# Editing a nanobody against a YlxR family protein

The target is a YlxR family protein from Micrococcaceae: MARTTREGGDGARMKLHQQRTCIGCRTITSKNELLRWVLNEGTPLRAVSLDLQGSAFGRGTWTHGTQKCVRQAVQRKAFARAFRSAVDDSQVVQEFTAYEDQLAARQQSGKHDESGSEI

The starting nanobody, numbered sequentially along its chain: QVQLVESGGGLVQPGGSLRLSCAASGFDFDDYGMIWVRQAPGKGPEWIAYILVYGKTYRDDSTKGRFTISRDNAKNTLYLQMTSLKPEDTALYYCARASIVRGGYDYRGPGTQVTVSS

The predicted pose of the binder on its target:
């Protein structure tokens, strides 16, 4: 019987990676299931920004890649707590949403479709 | 545990219509974008349509508006309405959960076969 399968991993490579806490929901999970956020050195306001390649300098913190966890981290001031300083997290939700759109657009070379006929 | 189960496939004549469903469980469906993908024998996977958590949709131009992705978050169900079906639409259709972390998807269902034949 065919089953739901996990994309992108042989099972051995998906095992026991380093774990981190998602600062949105506070659960501990594998680092490879989380997005890394850093302080953007290119801004004077200590802006929190998405570190997609994992190579940005400095301390990082993590969230699940979901609107719920990203919004909770902002609402609960979790970035300031994680970085132990005042930070500008005002663009975090917008940056995450833009990345969602970018991924969807890149995977679909087609036009935006606004018909939601199931309503 | 994440589960995705497709249904609604079958044999249909050219010009016909089908509605595919994908029942999701084991995760908070409202938090994830969802994707329909198809794969014909001997070909690579083809991303048909993508629906974001806010309902915004993206679709592949190859279907030329014949396919509509939608979701019902109250029922944890993803849909694909297919119309004006052609023989070249014959494929295994599966739903997948988008992963922002991976830049693609992290789970897919086993799929439902769609066969368009005269």
């Amino acid at each position: 019987m065919a089953r739901t399968t996990r994309e992108g991993g042989d099972g051995a490579r998906m095992k026991l990676h380093q774990q981190r806490t998602c600062i949105g929901c506070r659960t501990i999970t594998s680092k490879n299931e989380l997005l890394r956020w850093v302080l953007n050195e290119g801004t004077p306001l200590r802006a929190v920004s998405l570190d997609l390649q994992g190579s940005a300098f400095g301390r990082g913190t993590w969230t699940h890649g979901t609107q719920k966890c990203v919004r909770q981290a902002v609402q609960r001031k979790a970035f300031a707590r994680a970085f132990r300083s005042a930070v500008d997290d005002s663009q975090v939700v917008q940056e995450f949403t833009a990345y969602e759109d970018q991924l969807a657009a890149r995977q679909q070379s087609g036009k935006h479709d606004e018909s939601g006929s199931e309503i | 545990q994440v589960q995705l189960v497709e249904s609604g496939g079958g044999l249909v004549q050219p010009g016909g219509s089908l509605r595919l469903s994908c029942a999701a469980s084991g995760f908070d469906f409202d938090d994830y974008g969802m994707i329909w993908v198809r794969q014909a024998p001997g070909k690579g996977p083809e991303w048909i349509a993508y629906i974001l958590v806010y309902g915004k949709t993206y679709r592949d131009d190859s279907t030329k508006g014949r396919f509509t992705i939608s979701r019902d978050n109250a029922k944890n169900t993803l849909y694909l309405q297919m119309t004006s079906l052609k023989p070249e639409d014959t494929a295994l259709y599966y739903c997948a959960r988008a992963s922002i972390v991976r830049g693609g998807y992290d789970y897919r269902g086993p799929g439902t076969q769609v066969t368009v034949s005269s």

All structures and outcomes here come from comparing predicted complexes, and none is measured.

## L52S/Y54F

The double mutant L52S/Y54F scores far below the starting design, our first baseline. In the binder's CDR2, L52 rests against target D101, and Y54 hydrogen-bonds to target Q67 and R71. The edits shrink one side chain and strip the hydroxyl from the other, but the mutant cannot be placed reliably, and neither edit can be blamed alone.

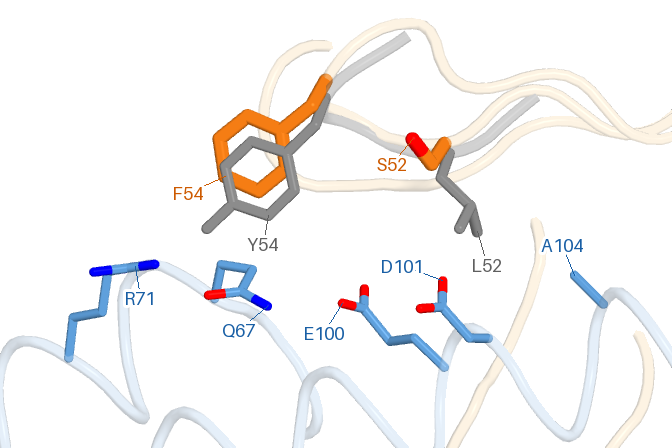
L52S/Y54F laid onto the baseline pose near target Q67, R71 and D101, with old side chains gray, new ones orange and target residues blue. Each close-up shows one of several predicted models, with close polar atoms joined by dashes; the text counts only contacts that most of the models share.

## Y54E

Y54E scores below the baseline. The tyrosine's hydrogen bonds to target Q67 and R71 give way to a carboxylate near target E100 and D101, which probably repel it.

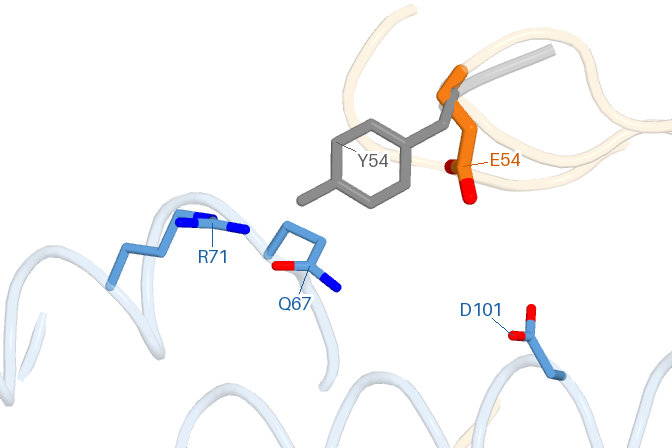
Y54E with target Q67, R71 and D101.

## R102Y/Y107Q

Together, the CDR3 edits R102Y/Y107Q score below the baseline. Binder position 102 trades faint contact with target E7 and G8 for faint contact with N32, while Q107 loses the tyrosine's packing against target T4 and R6. The pose moves, and binder L4 lets go of target T4. Either edit could be responsible.

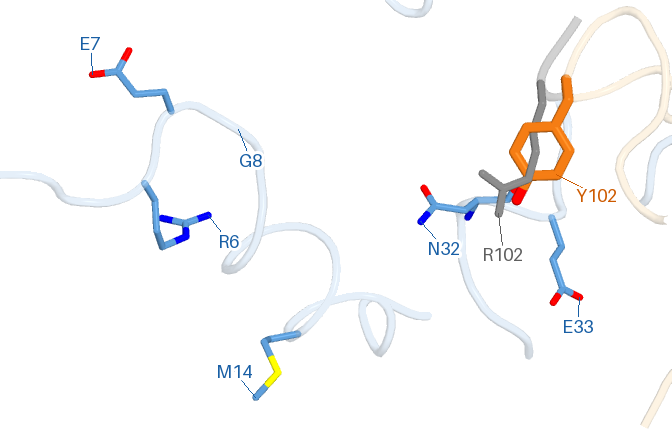
R102Y with target E7, G8 and N32.

## L52I

The L52I mutant lands below the baseline. Its side chain packs against target E100 instead of D101, while binder Y50 gains contact with target Q107 and binder Y58 a hydrogen bond to target D101. These contacts do not explain the drop.

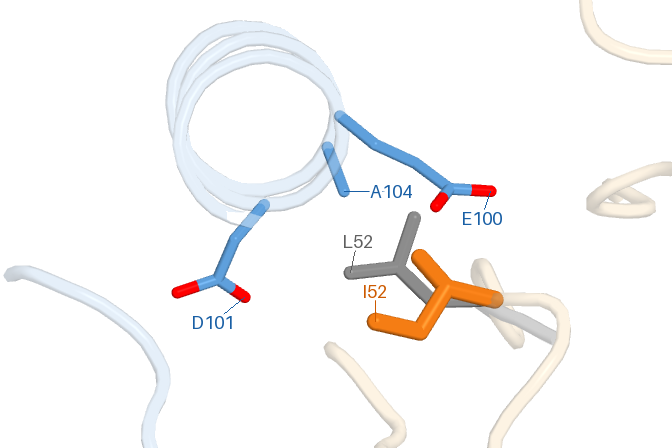
L52I with target E100, D101 and A104.

## I100M

I100M scores above the baseline and is carried forward. This CDR3 residue still sits among target G65, F96, Y99, E100 and L103, and now adds a backbone hydrogen bond to Y99. Flexible, unbranched methionine may settle into this largely hydrophobic site more easily than isoleucine. Elsewhere, binder L52 reaches target A104 and binder Y58 bonds to target D101, although binder D60 loses its backbone bond to target Q108.

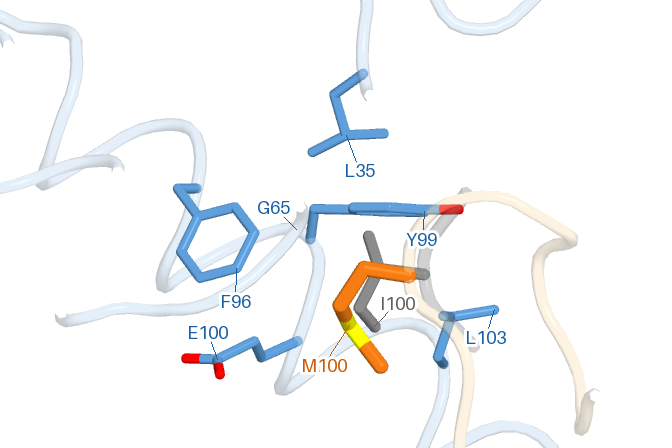
I100M with target G65, F96, Y99, E100 and L103.

## L52Y

With L52Y, the design scores below the new baseline. Tyrosine keeps leucine's contacts with target E100 and A104 and adds a hydrogen bond to D101. However, binder Y58 loses its own bond to D101 and its packing against target A105. The larger ring may gain its contact at a neighbour's expense.

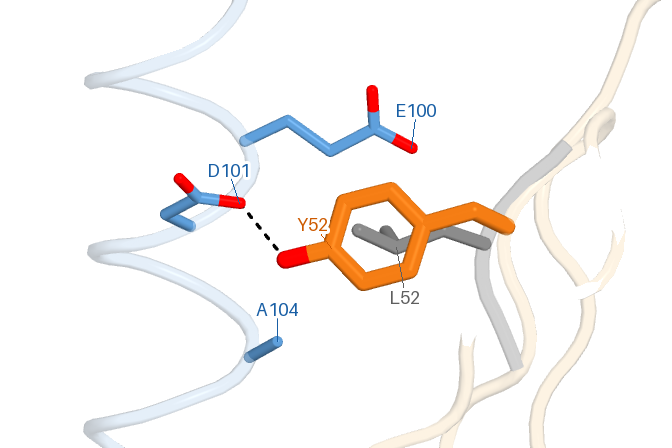
L52Y with target E100, D101 and A104.

## Y58W

Y58W falls far below the baseline. The CDR2 tyrosine lies along target A104, A105 and Q108 and hydrogen-bonds to D101. Tryptophan keeps both alanines and bonds to the A105 backbone, but loses D101 and Q108 as the binder shifts. Tyrosine's shape and hydroxyl seem better matched to this helix.

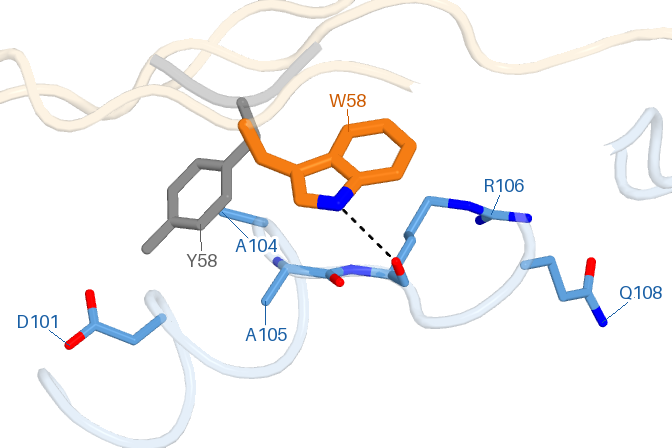
Y58W with target D101, A104, A105 and Q108.

## V101L

The V101L mutant scores far below the baseline. In CDR3, valine nestles against target E33, L34 and L35, whereas leucine yields no dependable pose. The site may have room only for a compact side chain, though there are no new contacts to confirm this.

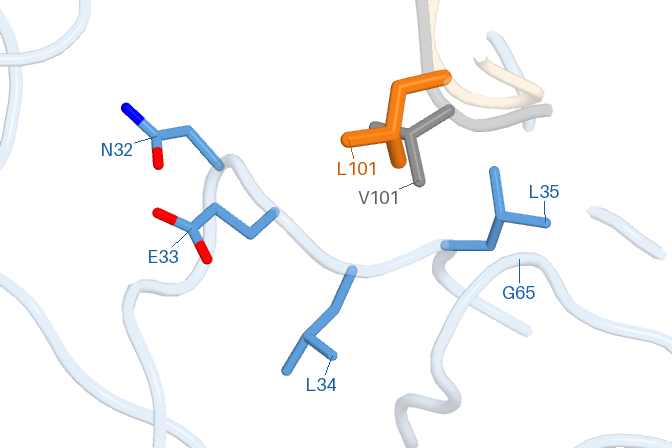
V101L with target E33, L34 and L35.

## D106Q

D106Q puts the design far below the baseline. Binder D106, in CDR3, pairs backbone to backbone with target E7, while glutamine instead hydrogen-bonds to target E33 in an altered pose. Binder L4, Y105 and Y107 also lose contacts with the target's N-terminal segment. Aspartate may therefore help hold the loop in a shape that receives this segment.

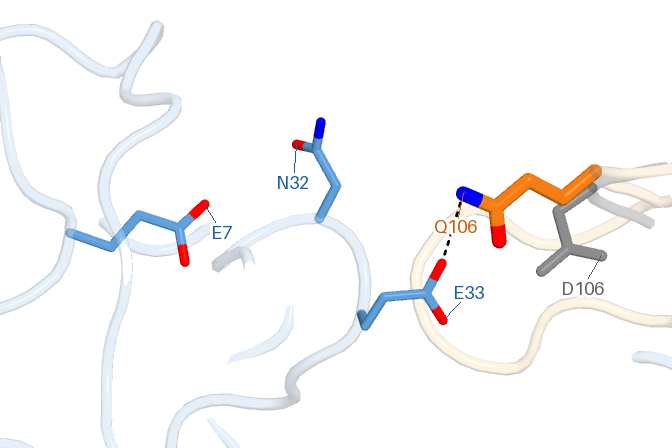
D106Q with target E7, N32 and E33.

## R102S

R102S scores about level with the baseline and is not kept. Arginine leans on target E7, while the short serine finds no lasting partner, so that contact appears to contribute little.

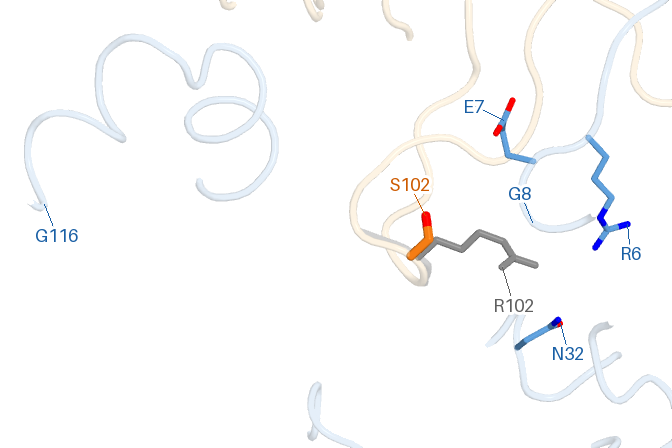
R102S with target R6, E7 and G8.

## R102N

R102N leaves the score essentially unchanged, and arginine stays. Asparagine only grazes target E7 and G8, and binder L52 loses contact with target A104. As with serine, removing the positive charge has no evident cost.

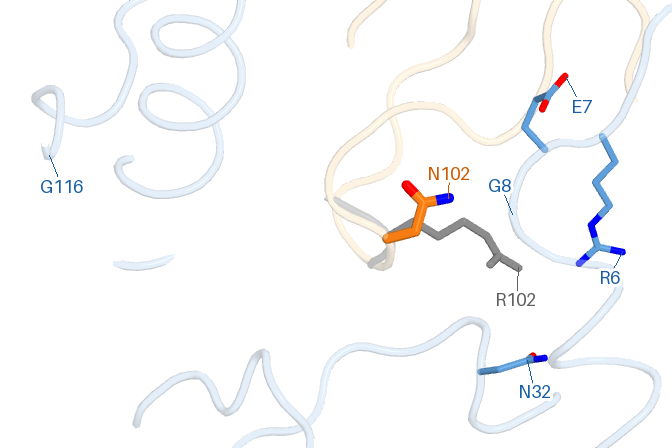
R102N with target R6, E7 and G8.

## G33S

G33S scores above the baseline and joins I100M. Glycine at this CDR1 position has no consistent target contact, whereas serine just reaches target E100. So light a touch hardly explains the gain. Serine may offer the carboxylate a polar neighbour, or steady the loop by being less flexible than glycine.

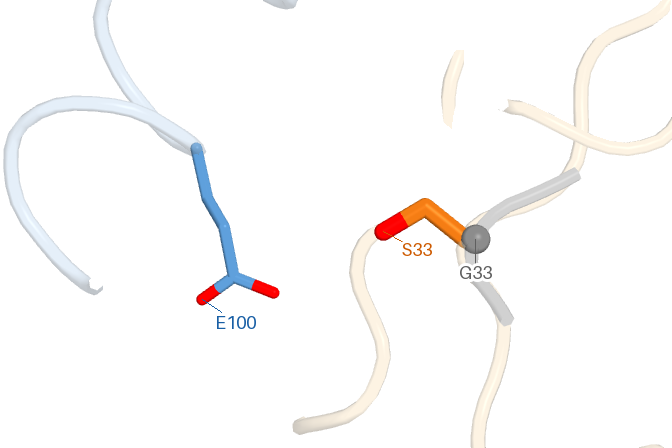
G33S with target E100.

## L52K/Y54F

The pair L52K/Y54F scores above the baseline, and both edits are carried forward. Lysine preserves leucine's packing against target E100 and forms a salt bridge with D101, a natural match for this acidic patch. Binder Y54 by now only brushes target Q67, so its hydroxyl may be dispensable, and phenylalanine packs against that residue.

Around them, binder S33 and Y50 gain hydrogen bonds to target E100, and binder D31 exchanges contact with target T66 for a salt bridge to K68. Binder G103 loses a backbone bond to target Q107. The richer polar network plausibly explains the gain, but the credit belongs to the pair.

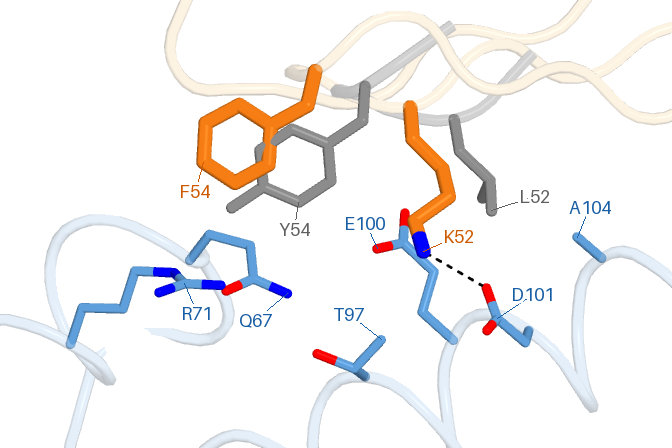
L52K/Y54F with target Q67, E100 and D101.

## Y107Q

On its own, Y107Q scores on a par with the baseline and is not adopted. The ring's packing against target T4 and R6 disappears, the pose changes, and binder L4, R102 and Y105 lose contacts with target T4 or E7. These losses cost surprisingly little. That hints at a role for R102Y in the earlier double mutant's drop, although the baseline has since changed.

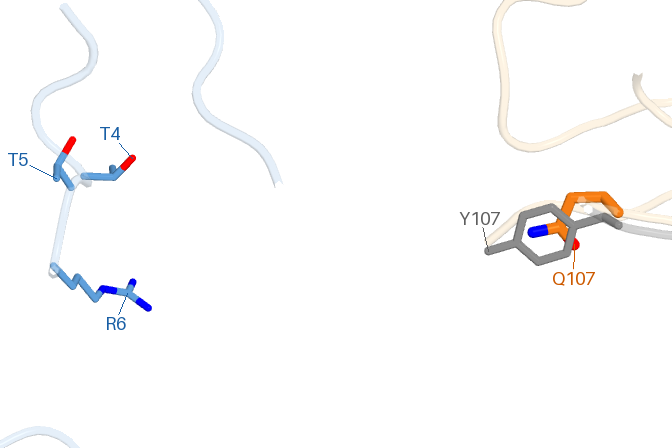
Y107Q with target T4, T5 and R6.

## S33V

S33V drops far below the baseline. Valine touches target E100 but cannot replace serine's hydrogen bond to it. The binder moves, its Y50 loses hold of E100, and its D31 loses the salt bridge to target K68. A branched, nonpolar group beside the carboxylate probably disrupts the surrounding network.

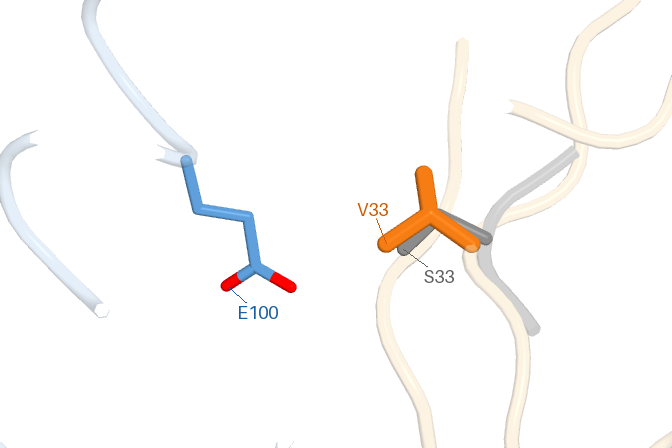
S33V with target E100.

## G103Q

The G103Q mutant roughly ties with the baseline, which keeps glycine. This CDR3 position skims target Y99 and L103 either way, and glutamine adds only a glancing contact with the target's L52. There seems to be room for a side chain but little for it to grip.

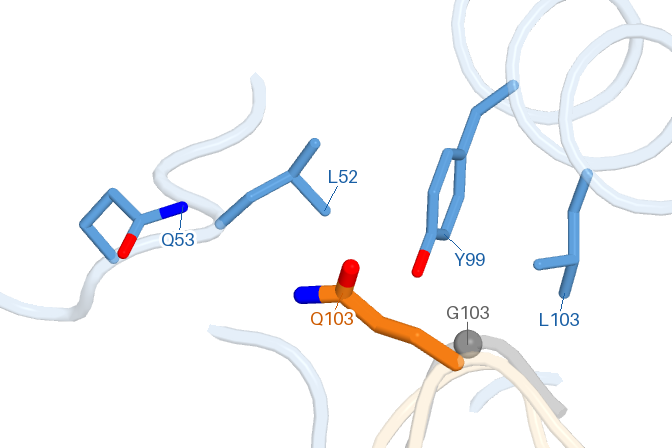
G103Q with target L52, Y99 and L103.

## Y58D

Y58D scores far below the baseline. Aspartate gives up the tyrosine's hydrogen bond to target D101 and its broad contact with the helix, scarcely reaching A104 and Q108. Binder S33 and Y50 also lose their bonds to target E100, and binder D31 its salt bridge. Losing the ring and adding negative charge near an acidic surface may both contribute.

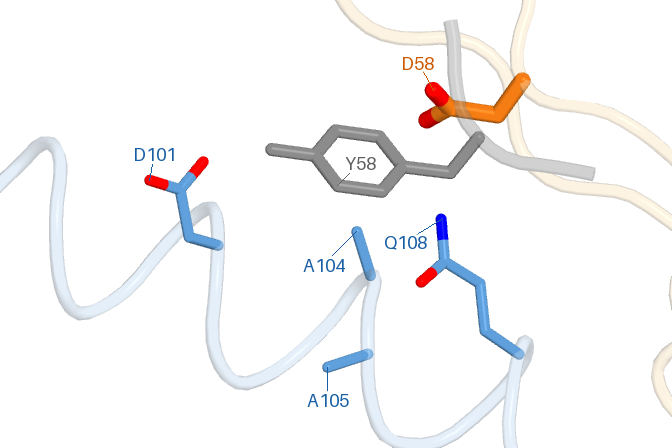
Y58D with target D101, A104, A105 and Q108.

## M100R

With M100R, the score sinks far below the baseline. Methionine fills the site lined by target F96, Y99 and L103, while the arginine mutant has no trustworthy pose. Burying a charge there is probably costly, even with target E100 nearby.

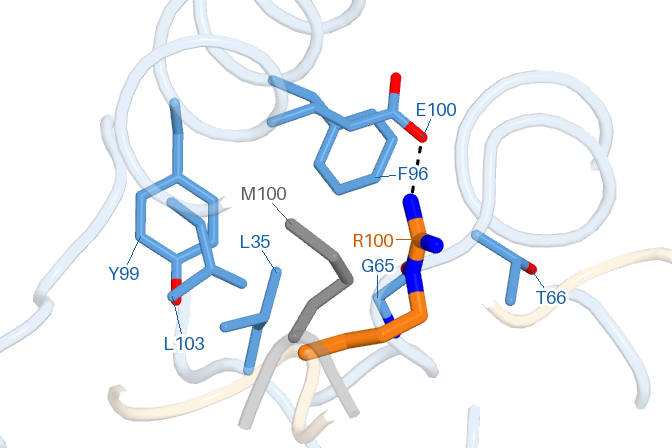
M100R with target F96, Y99, E100 and L103.

## The final design

The best design is G33S/L52K/Y54F/I100M, which scores far above the start and has a confidently predicted interface.

Its sequence is: QVQLVESGGGLVQPGGSLRLSCAASGFDFDDYSMIWVRQAPGKGPEWIAYIKVFGKTYRDDSTKGRFTISRDNAKNTLYLQMTSLKPEDTALYYCARASMVRGGYDYRGPGTQVTVSS

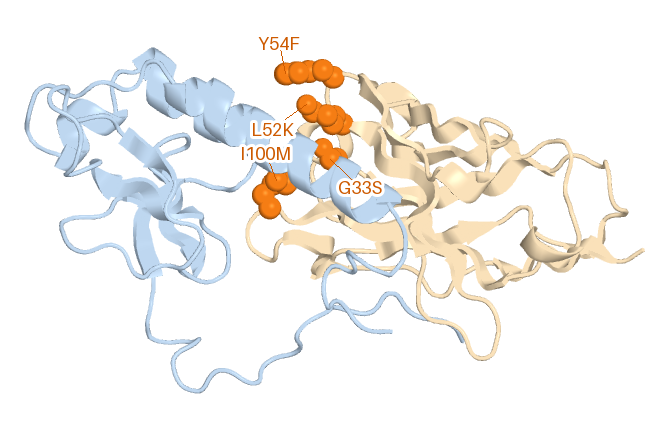
The whole final complex, with the target pale blue, the binder pale orange and the side chains that differ from the start as orange spheres.

## What this target wants from a binder

The predictions favor a closely fitted hydrophobic pair in CDR3: flexible M100 against target F96, Y99 and L103, and compact V101 against target E33, L34 and L35. Arginine at the first position and leucine at the second both score far lower.

Around target E100 and D101, they favor hydrogen-bond donors and positive charge, supplied by binder S33, Y50, Y58 and K52, the last tested only alongside F54, which rests on target Q67. Binder position 33 does best small and polar, and position 58 prefers tyrosine to either tryptophan or aspartate. Acidic side chains at binder 54 or 58, valine at 33, and isoleucine or tyrosine at 52 are choices to avoid.

Along the target's N-terminal segment, the predictions favor keeping binder D106, whose backbone pairs with target E7. Other CDR3 positions are more forgiving: serine or asparagine at 102 and glutamine at 103 or 107 are each tolerated, with no predicted gain in binding.